Single substitutions in a minibinder against a Eubacteriales flavoprotein domain-containing protein

The target was a flavoprotein domain-containing protein from Eubacteriales, possibly a single domain of it. The site comprised a helix near the N-terminus, bearing both aliphatic and charged side chains, and parts of neighbouring helices and loops.

Target sequence: MNQKNQLESIIEESIIDYIVEKVVEKIINRSKRGLILFTGATIGYSQSIESINKLKRDGWEFDVVMSKSAQEVITVDSVKKAIGVSNIITNENGSVIKELLQRNNVIVIPTLTINSAAKIANCISDTLVTNIVSKALMSGKPIVASINGCCPDNKERREIYGDNLSDFHKKRLSNNLEILRSYNIKLSSSEKLYKNVNKILLKSFNLYKSNKFINEVYVSNGDKVVSSNAEPKTVDDISSIRLNKKVLSRKDIWDNKKFSTIFIKKNTLITDLAKDEAQRLNITLTKE

Starting binder, 64 residues: MSFPDMMREKALALKNELTGEIERDMRAHPPPGMTPQTIQKILDFVHAQLNRWIERVYENRKRQ

Modelled complex:
């Protein structure tokens, strides 16, 4: 292969990786659609509103549902003003609920109550919000819930109500939260809701993978054990580099070919060409 | 239809829409020296990588 054909191949591969990166970014941005379910807790409300508005500035669009208790405690008009939505769904209508679940990719519960947590944990779905959660769980839809208002050891809760619950009562409330966690509901603080909503979306696109799944993706040709061996300490200063990119391309591998290990973020997409080049150059790709 | 199935269909539709926009632009304004065969080769690779990514998302959700 002459130098002209090699340059042309490198240019073509760079164009492919660029297009893939841009399309992936656009697909993720177009998928930022969430269904917000308010229940009647006020603890953490201000922080949850702040997180929601940050998500909106990040390109998220939301449909909003409010339970009867949320309507009484928080009010429809307060939420419309706080997050700038024109319509809030307050009625149980099966066709509306189905449409909401179809068009939204993430369920967000910014003010989870003790009562709603208990109902969900015990598979009781007799309210608008618990009905929607039940259907979301059955279809495998991601759910993130803020627990500021239902954690028995929350500082703001203790300042308002005191610390009068028995240890057994506190244990029961905490156990309900552990059950929700076992249902694959992501439990968050109101302050971290922005981070956790974005994270669960990326996870649904295999851009934030578990260590097991990451090893299956990174170990081309099925060799999972070679990369886990310890490197000699005498070469670790020059043997690795950390790259912070959304998409790892073949060019990134080539430009860093002097390193034996490339560390990347858990949410980094590795192109097929990058995997092949890393294998050819005997470079280990490690997500952290 | 399950959420992973709907997500797969939505992602495939978006992928086709976005790559279709890129294809039309590349063919109307081809980079200097780029033949129609080279454009098609590039688009075939793009589609293949995006399809594999989308299928891995769908497959991973089904194993849940």
């Amino acid at each position: 292969m002459n130098q002209k054909n090699q340059l042309e191949s490198i240019i073509e591969e760079s164009i492919i990786d660029y297009i893939v990166e841009k399309v992936v970014e656009k697909i993720i941005n177009r998928s930022k659609r969430g269904l917000i379910l308010f229940t009647g807790a006020t603890i953490g409300y201000s922080q949850s509103i702040e997180s929601i508005n940050k998500l909106k500035r990040d390109g998220w669009e939301f449909d909003v549902v409010m339970s009867k208790s949320a309507q009484e405690v928080i009010t429809v008009d307060s939420v419309k003003k706080a997050i700038g939505v024109s319509n809030i769904i307050t009625n149980e209508n099966g066709s509306v609920i189905k449409e909401l679940l179809q068009r939204n990719n993430v369920i967000v519960i910014p003010t989870l109550t003790i009562n709603s947590a208990a109902k969900i944990a015990n598979c009781i779905s007799d309210t608008l919000v618990t009905n929607i959660v039940s259907k979301a769980l059955m279809s495998g839809k991601p759910i993130v819930a803020s627990i500021n208002g239902c954690c028995p050891d929350n500082k703001e809760r203790r300042e308002i109500y005191g610390d009068n619950l028995s240890d057994f009562h506190k244990k029961r409330l905490s156990n309900n939260l552990e059950i929700l966690r076992s249902y694959n509901i992501k439990l968050s603080s109101s302050e971290k809701l922005y981070k956790n909503v974005n994270k669960i979306l990326l996870k649904s696109f295999n851009l934030y993978k578990s260590n097991k799944f990451i090893n299956e993706v990174y170990v081309s040709n099925g060799d999972k054990v070679v990369s886990s061996n310890a490197e000699p300490k005498t070469v670790d200063d020059i043997s690795s580099i950390r790259l912070n990119k959304k998409v790892l391309s073949r060019k990134d591998i080539w430009d860093n070919k002097k390193f034996s290990t490339i560390f990347i973020k858990k949410n980094t997409l590795i192109t097929d060409l990058a995997k092949d080049e890393a294998q050819r150059l005997n470079i280990t790709l490690t997500k952290e | 239809m399950s959420f992973p199935d709907m997500m797969r269909e939505k992602a495939l539709a978006l992928k086709n829409e976005l790559t279709g926009e890129i294809e039309r632009d590349m063919r109307a304004h081809p980079p200097p020296g780029m033949t129609p065969q080279t454009i098609q080769k590039i688009l075939d690779f793009v589609h293949a990588q995006l399809n594999r990514w989308i299928e891995r998302v769908y497959e991973n959700r089904k194993r849940q």

The binder faced the site with two helices, and each variant was made from and compared with the current lead, initially the starting design. Nothing was measured in the laboratory; all structures and outcomes were computed.

1. I22V altered a residue of the binder's first helix that rested against target I19. The substitution left the predicted hold on the target about as it was. Valine still reached I19, although the binder shifted, suggesting that a smaller aliphatic group sufficed here. The starting design remained the current lead.

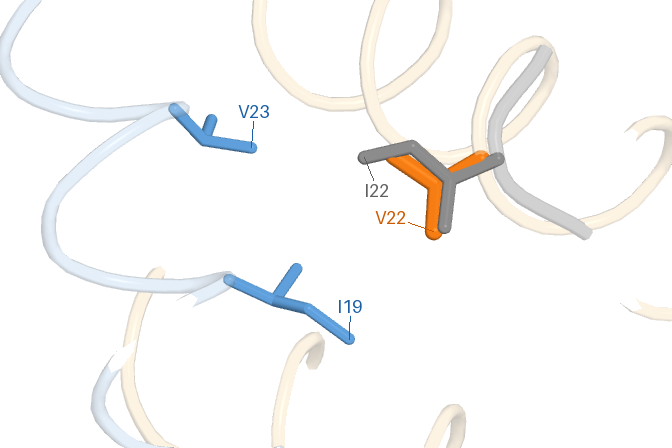
Binder I22V beside target I19 and V23, with the old side chain in gray, the new one in orange and target residues in blue. Dashes in these pictures mark polar contacts in a single prediction; a bond that most other predictions lack is treated as absent in the text.

2. I42N replaced a second-helix residue lying against target I15 and I16. For predicted binding, it was strongly detrimental. Asparagine retained only I16, and binder T38 and K41 both lost contact with target E12. A polar amide probably suited this nonpolar patch poorly, loosening the adjacent turn of the helix.

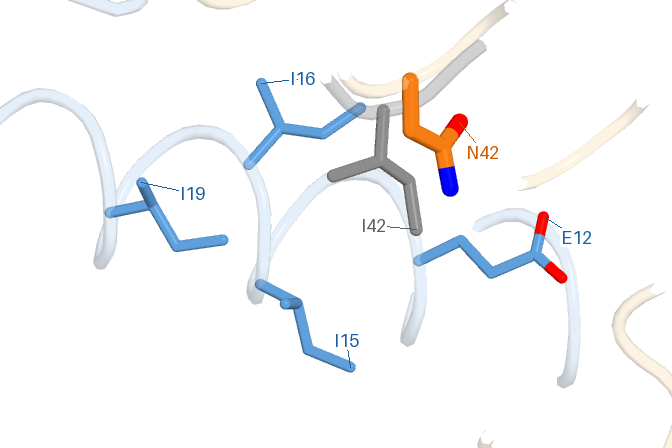
Binder I42N with target E12, I15, I16 and I19.

3. L18S changed a first-helix leucine that touched target V23 and K26. With it applied, modelled binding was roughly maintained, and the current lead was kept. Serine touched the same residues, while binder E21 gained a salt bridge to target K26, which may have offset the loss of nonpolar surface.

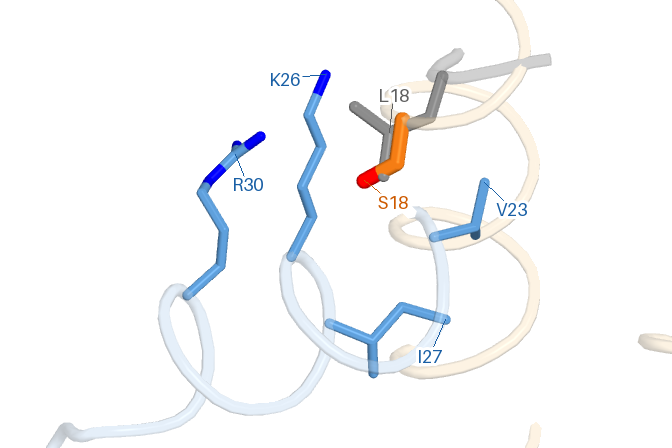
Binder L18S with target V23, K26, I27 and R30.

4. W53V replaced the second-helix tryptophan seated among target V24, I27, F205 and L269. It left the predicted hold much looser. Valine only grazed target N211, and the binder moved, with its M7 meeting target N105. The short side chain probably could not span the surface that the indole had covered.

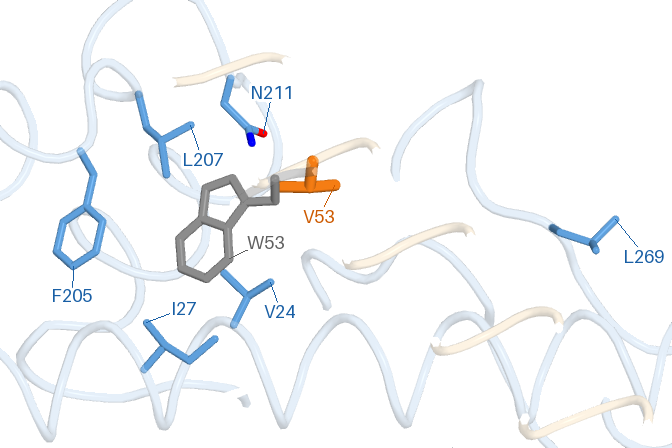
Binder W53V with target V24, I27, F205, N211 and L269.

5. L50K altered a second-helix leucine in contact with target V20 and V23. The computed effect on binding was severely detrimental. The binder could not be placed reliably, so no new contacts could be assigned. The cost of burying a charge against valines was a likely cause.

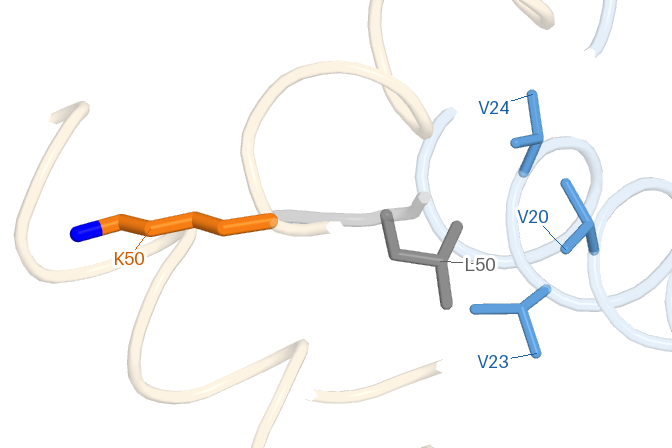
Binder L50K, superimposed on the earlier design's pose, with target V20, V23 and V24.

6. V46R changed the binder residue one turn earlier, which nestled among target I16, I19 and V20. With arginine there, binding was predicted to be greatly reduced. No dependable binding arrangement emerged. A long, charged side chain presumably matched neither the size nor the chemistry of this aliphatic patch.

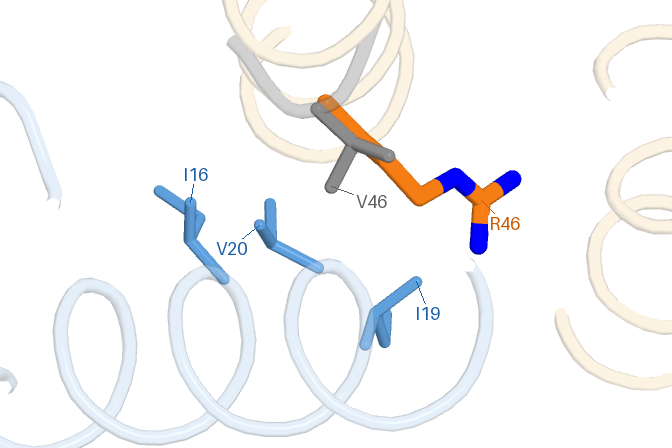
Binder V46R, superimposed on the earlier design's pose, with target I16, I19 and V20.

7. W53H exchanged the binder's indole, which contacted target V24, I27, F205 and L269, for an imidazole. The modelled hold became far looser, and the binder's position was uncertain. Aromatic character alone appeared insufficient, histidine being smaller and more polar than tryptophan.

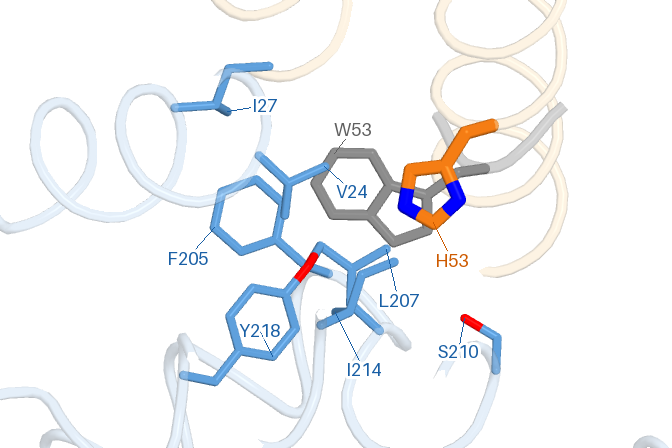
Binder W53H with target residues including V24, I27, F205 and L207.

8. L18F replaced the binder leucine adjoining target V23 and K26. For predicted binding, it was highly beneficial, and this variant became the current lead. Phenylalanine kept those contacts and extended to target I27 and R30, while binder F3 gained contact with target G140. The broad ring probably covered the target helix more fully, including the aliphatic stems of K26 and R30.

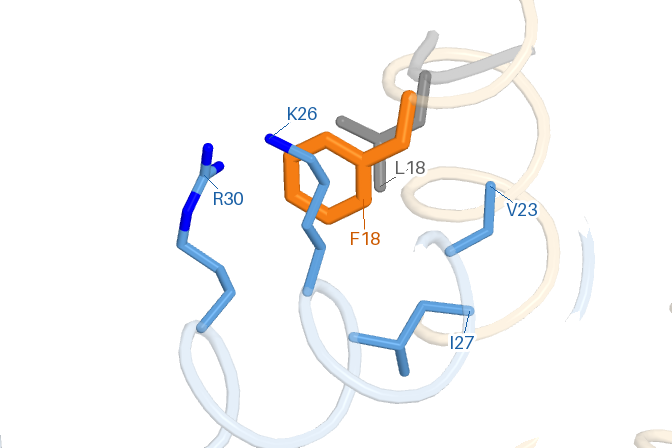
Binder L18F with target V23, K26, I27 and R30.

9. L50K was repeated in the F18 background, at the leucine that had faced target V20 and V23 in the starting design. Expected binding was sharply reduced, again without a credible placement of the binder. The added packing at F18 apparently could not make up for a charge in this nonpolar stretch.

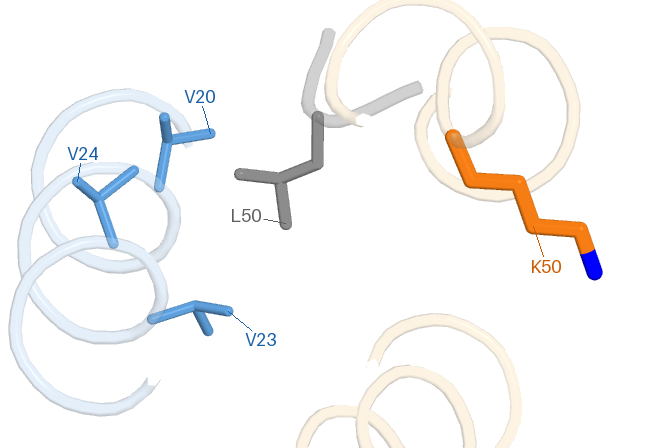
Binder L50K in the F18 background, overlaid on the earlier design's pose, with target V20, V23 and V24.

10. W53V was also repeated in the current lead, where the tryptophan touched target V24, I27 and F205. It left the predicted hold looser. The binder shifted, bringing its V53, R56 and V57 against target Y208. These contacts, or the presence of F18, may explain why the penalty was milder than in variant 4.

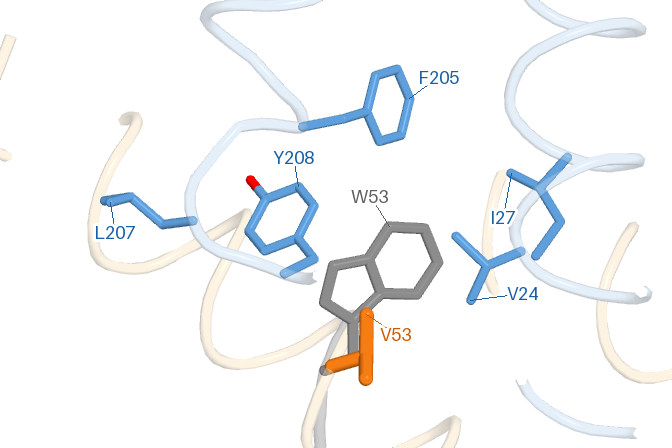
Binder W53V in the F18 background with target V24, I27, F205, L207 and Y208.

11. K15M changed a first-helix lysine that only brushed target V23 and I27. It was essentially neutral for computed binding and was not carried forward. The binder shifted, but methionine remained just as marginal to those residues. The position probably lay too far out for added hydrophobicity to matter.

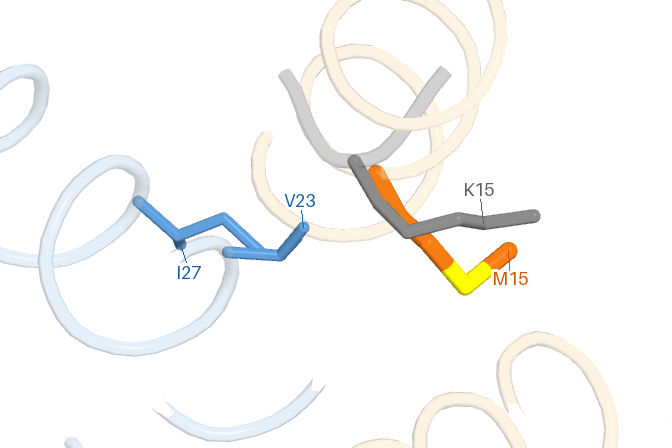
Binder K15M with target V23 and I27.

12. K41R replaced the second-helix lysine that formed a salt bridge with target E12. With it applied, predicted binding was enhanced, and L18F/K41R became the current lead. Arginine preserved the bridge, binder I42 gained contact with E12, and binder W53 formed a hydrogen bond to the backbone of target F205. The guanidinium group may have paired with the carboxylate in a geometry that seated the helix better.

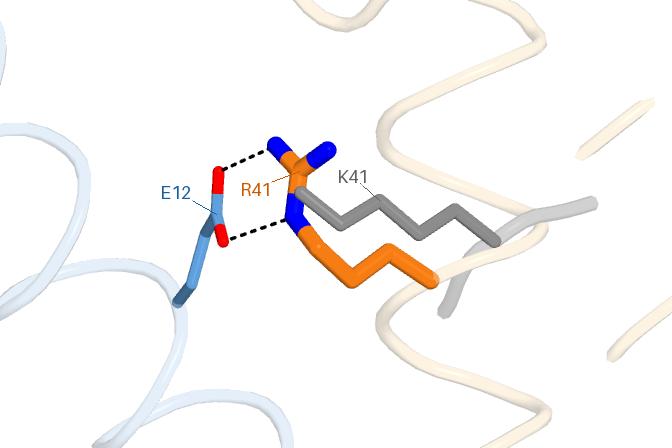
Binder K41R with target E12.

13. F18Y added a hydroxyl to the binder ring lying across target V23, K26, I27 and R30. The modelled hold was looser than that of the current lead. Tyrosine kept all these neighbours and added a hydrogen bond to R30, so the contacts did not explain the decline. One possibility was that partly desolvating the hydroxyl cost more than the bond returned.

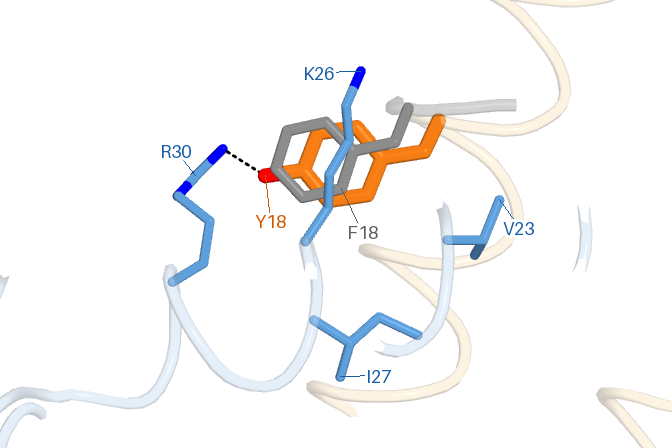
Binder F18Y with target V23, K26, I27 and R30.

14. E17R reversed the charge of a first-helix glutamate that formed a salt bridge with target R30. It was predicted to be strongly detrimental to binding. The new arginine lay close to R30, binder V57 parted from target N206, and binder R61 lost its hydrogen bond to the backbone of target G140. Replacing attraction with repulsion probably disturbed the interface beyond the substituted site.

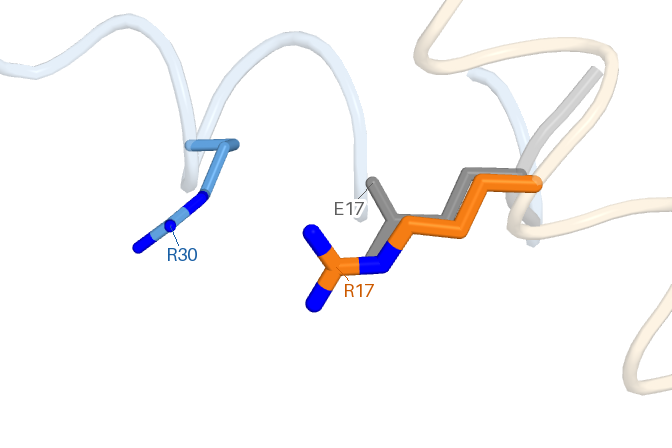
Binder E17R with target R30.

15. W53L replaced the binder tryptophan, which now touched target V24, I27 and F205 and hydrogen-bonded to the F205 backbone. With leucine in its place, computed binding was greatly reduced. Leucine made no persistent contact with the target. Binder M7 traded target S204 for N105, and binder V57 and R61 lost target N206 and G140, respectively. Hydrophobicity without the indole's reach appeared inadequate, as with valine.

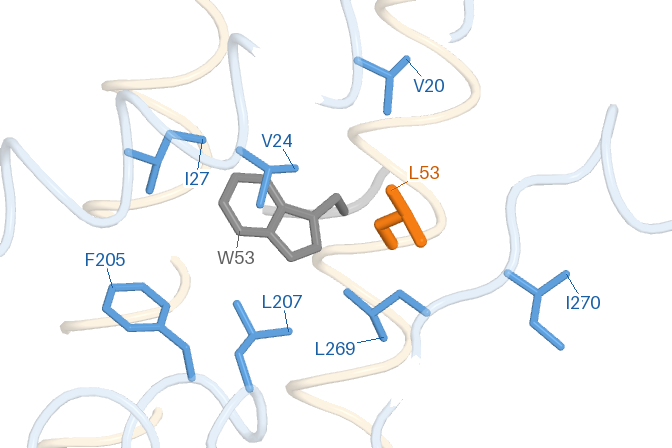
Binder W53L with target residues including V24, I27, F205 and L269.

16. R56K altered a second-helix arginine that made only glancing contact with target N206. It left the expected hold looser and was not retained. Lysine had no stable target partner, and the hydrogen bond from binder R61 to the target G140 backbone disappeared. Since the charge was conserved and the original contact was marginal, the effect may have been indirect.

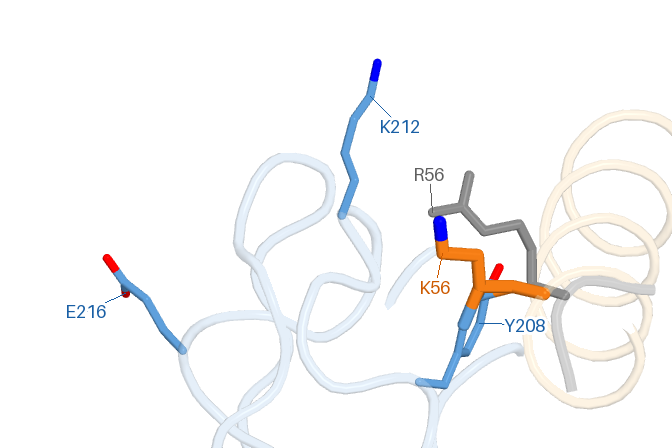
Binder R56K with target Y208, K212 and E216.

The best design overall was L18F/K41R. Its predicted binding was far better than that of the starting design, and its interface was modelled with confidence.

Final sequence: MSFPDMMREKALALKNEFTGEIERDMRAHPPPGMTPQTIQRILDFVHAQLNRWIERVYENRKRQ

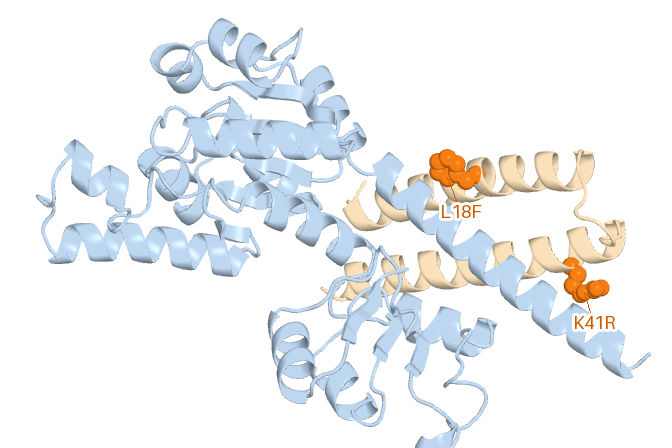
The final complex, with the target in pale blue, the binder in pale orange and the substituted binder side chains F18 and R41 as orange spheres.

Taken together, the predictions favored a continuous nonpolar binder face along target I15, I16, I19, V20, V23, V24 and I27. On the binder's second helix, this meant aliphatic residues at positions 42, 46 and 50 and tryptophan at 53, spanning from the target helix to F205. On its first helix, phenylalanine was preferred at 18 over leucine, serine and tyrosine, whereas position 22 tolerated valine and position 15 methionine. Binder F3, M6, M7 and K10 engaged the neighbouring loops and helices but were not varied, so their importance remained untested.

Around that face, the predictions favored complementary charges: binder E17 opposite target R30, and arginine rather than lysine at binder position 41, opposite target E12. Arginine was also preferred to lysine at binder position 56. The changes to avoid, by these predictions, were polar or charged groups at positions 42, 46 and 50, smaller side chains at 53, a ring hydroxyl at 18 and a positive charge at 17.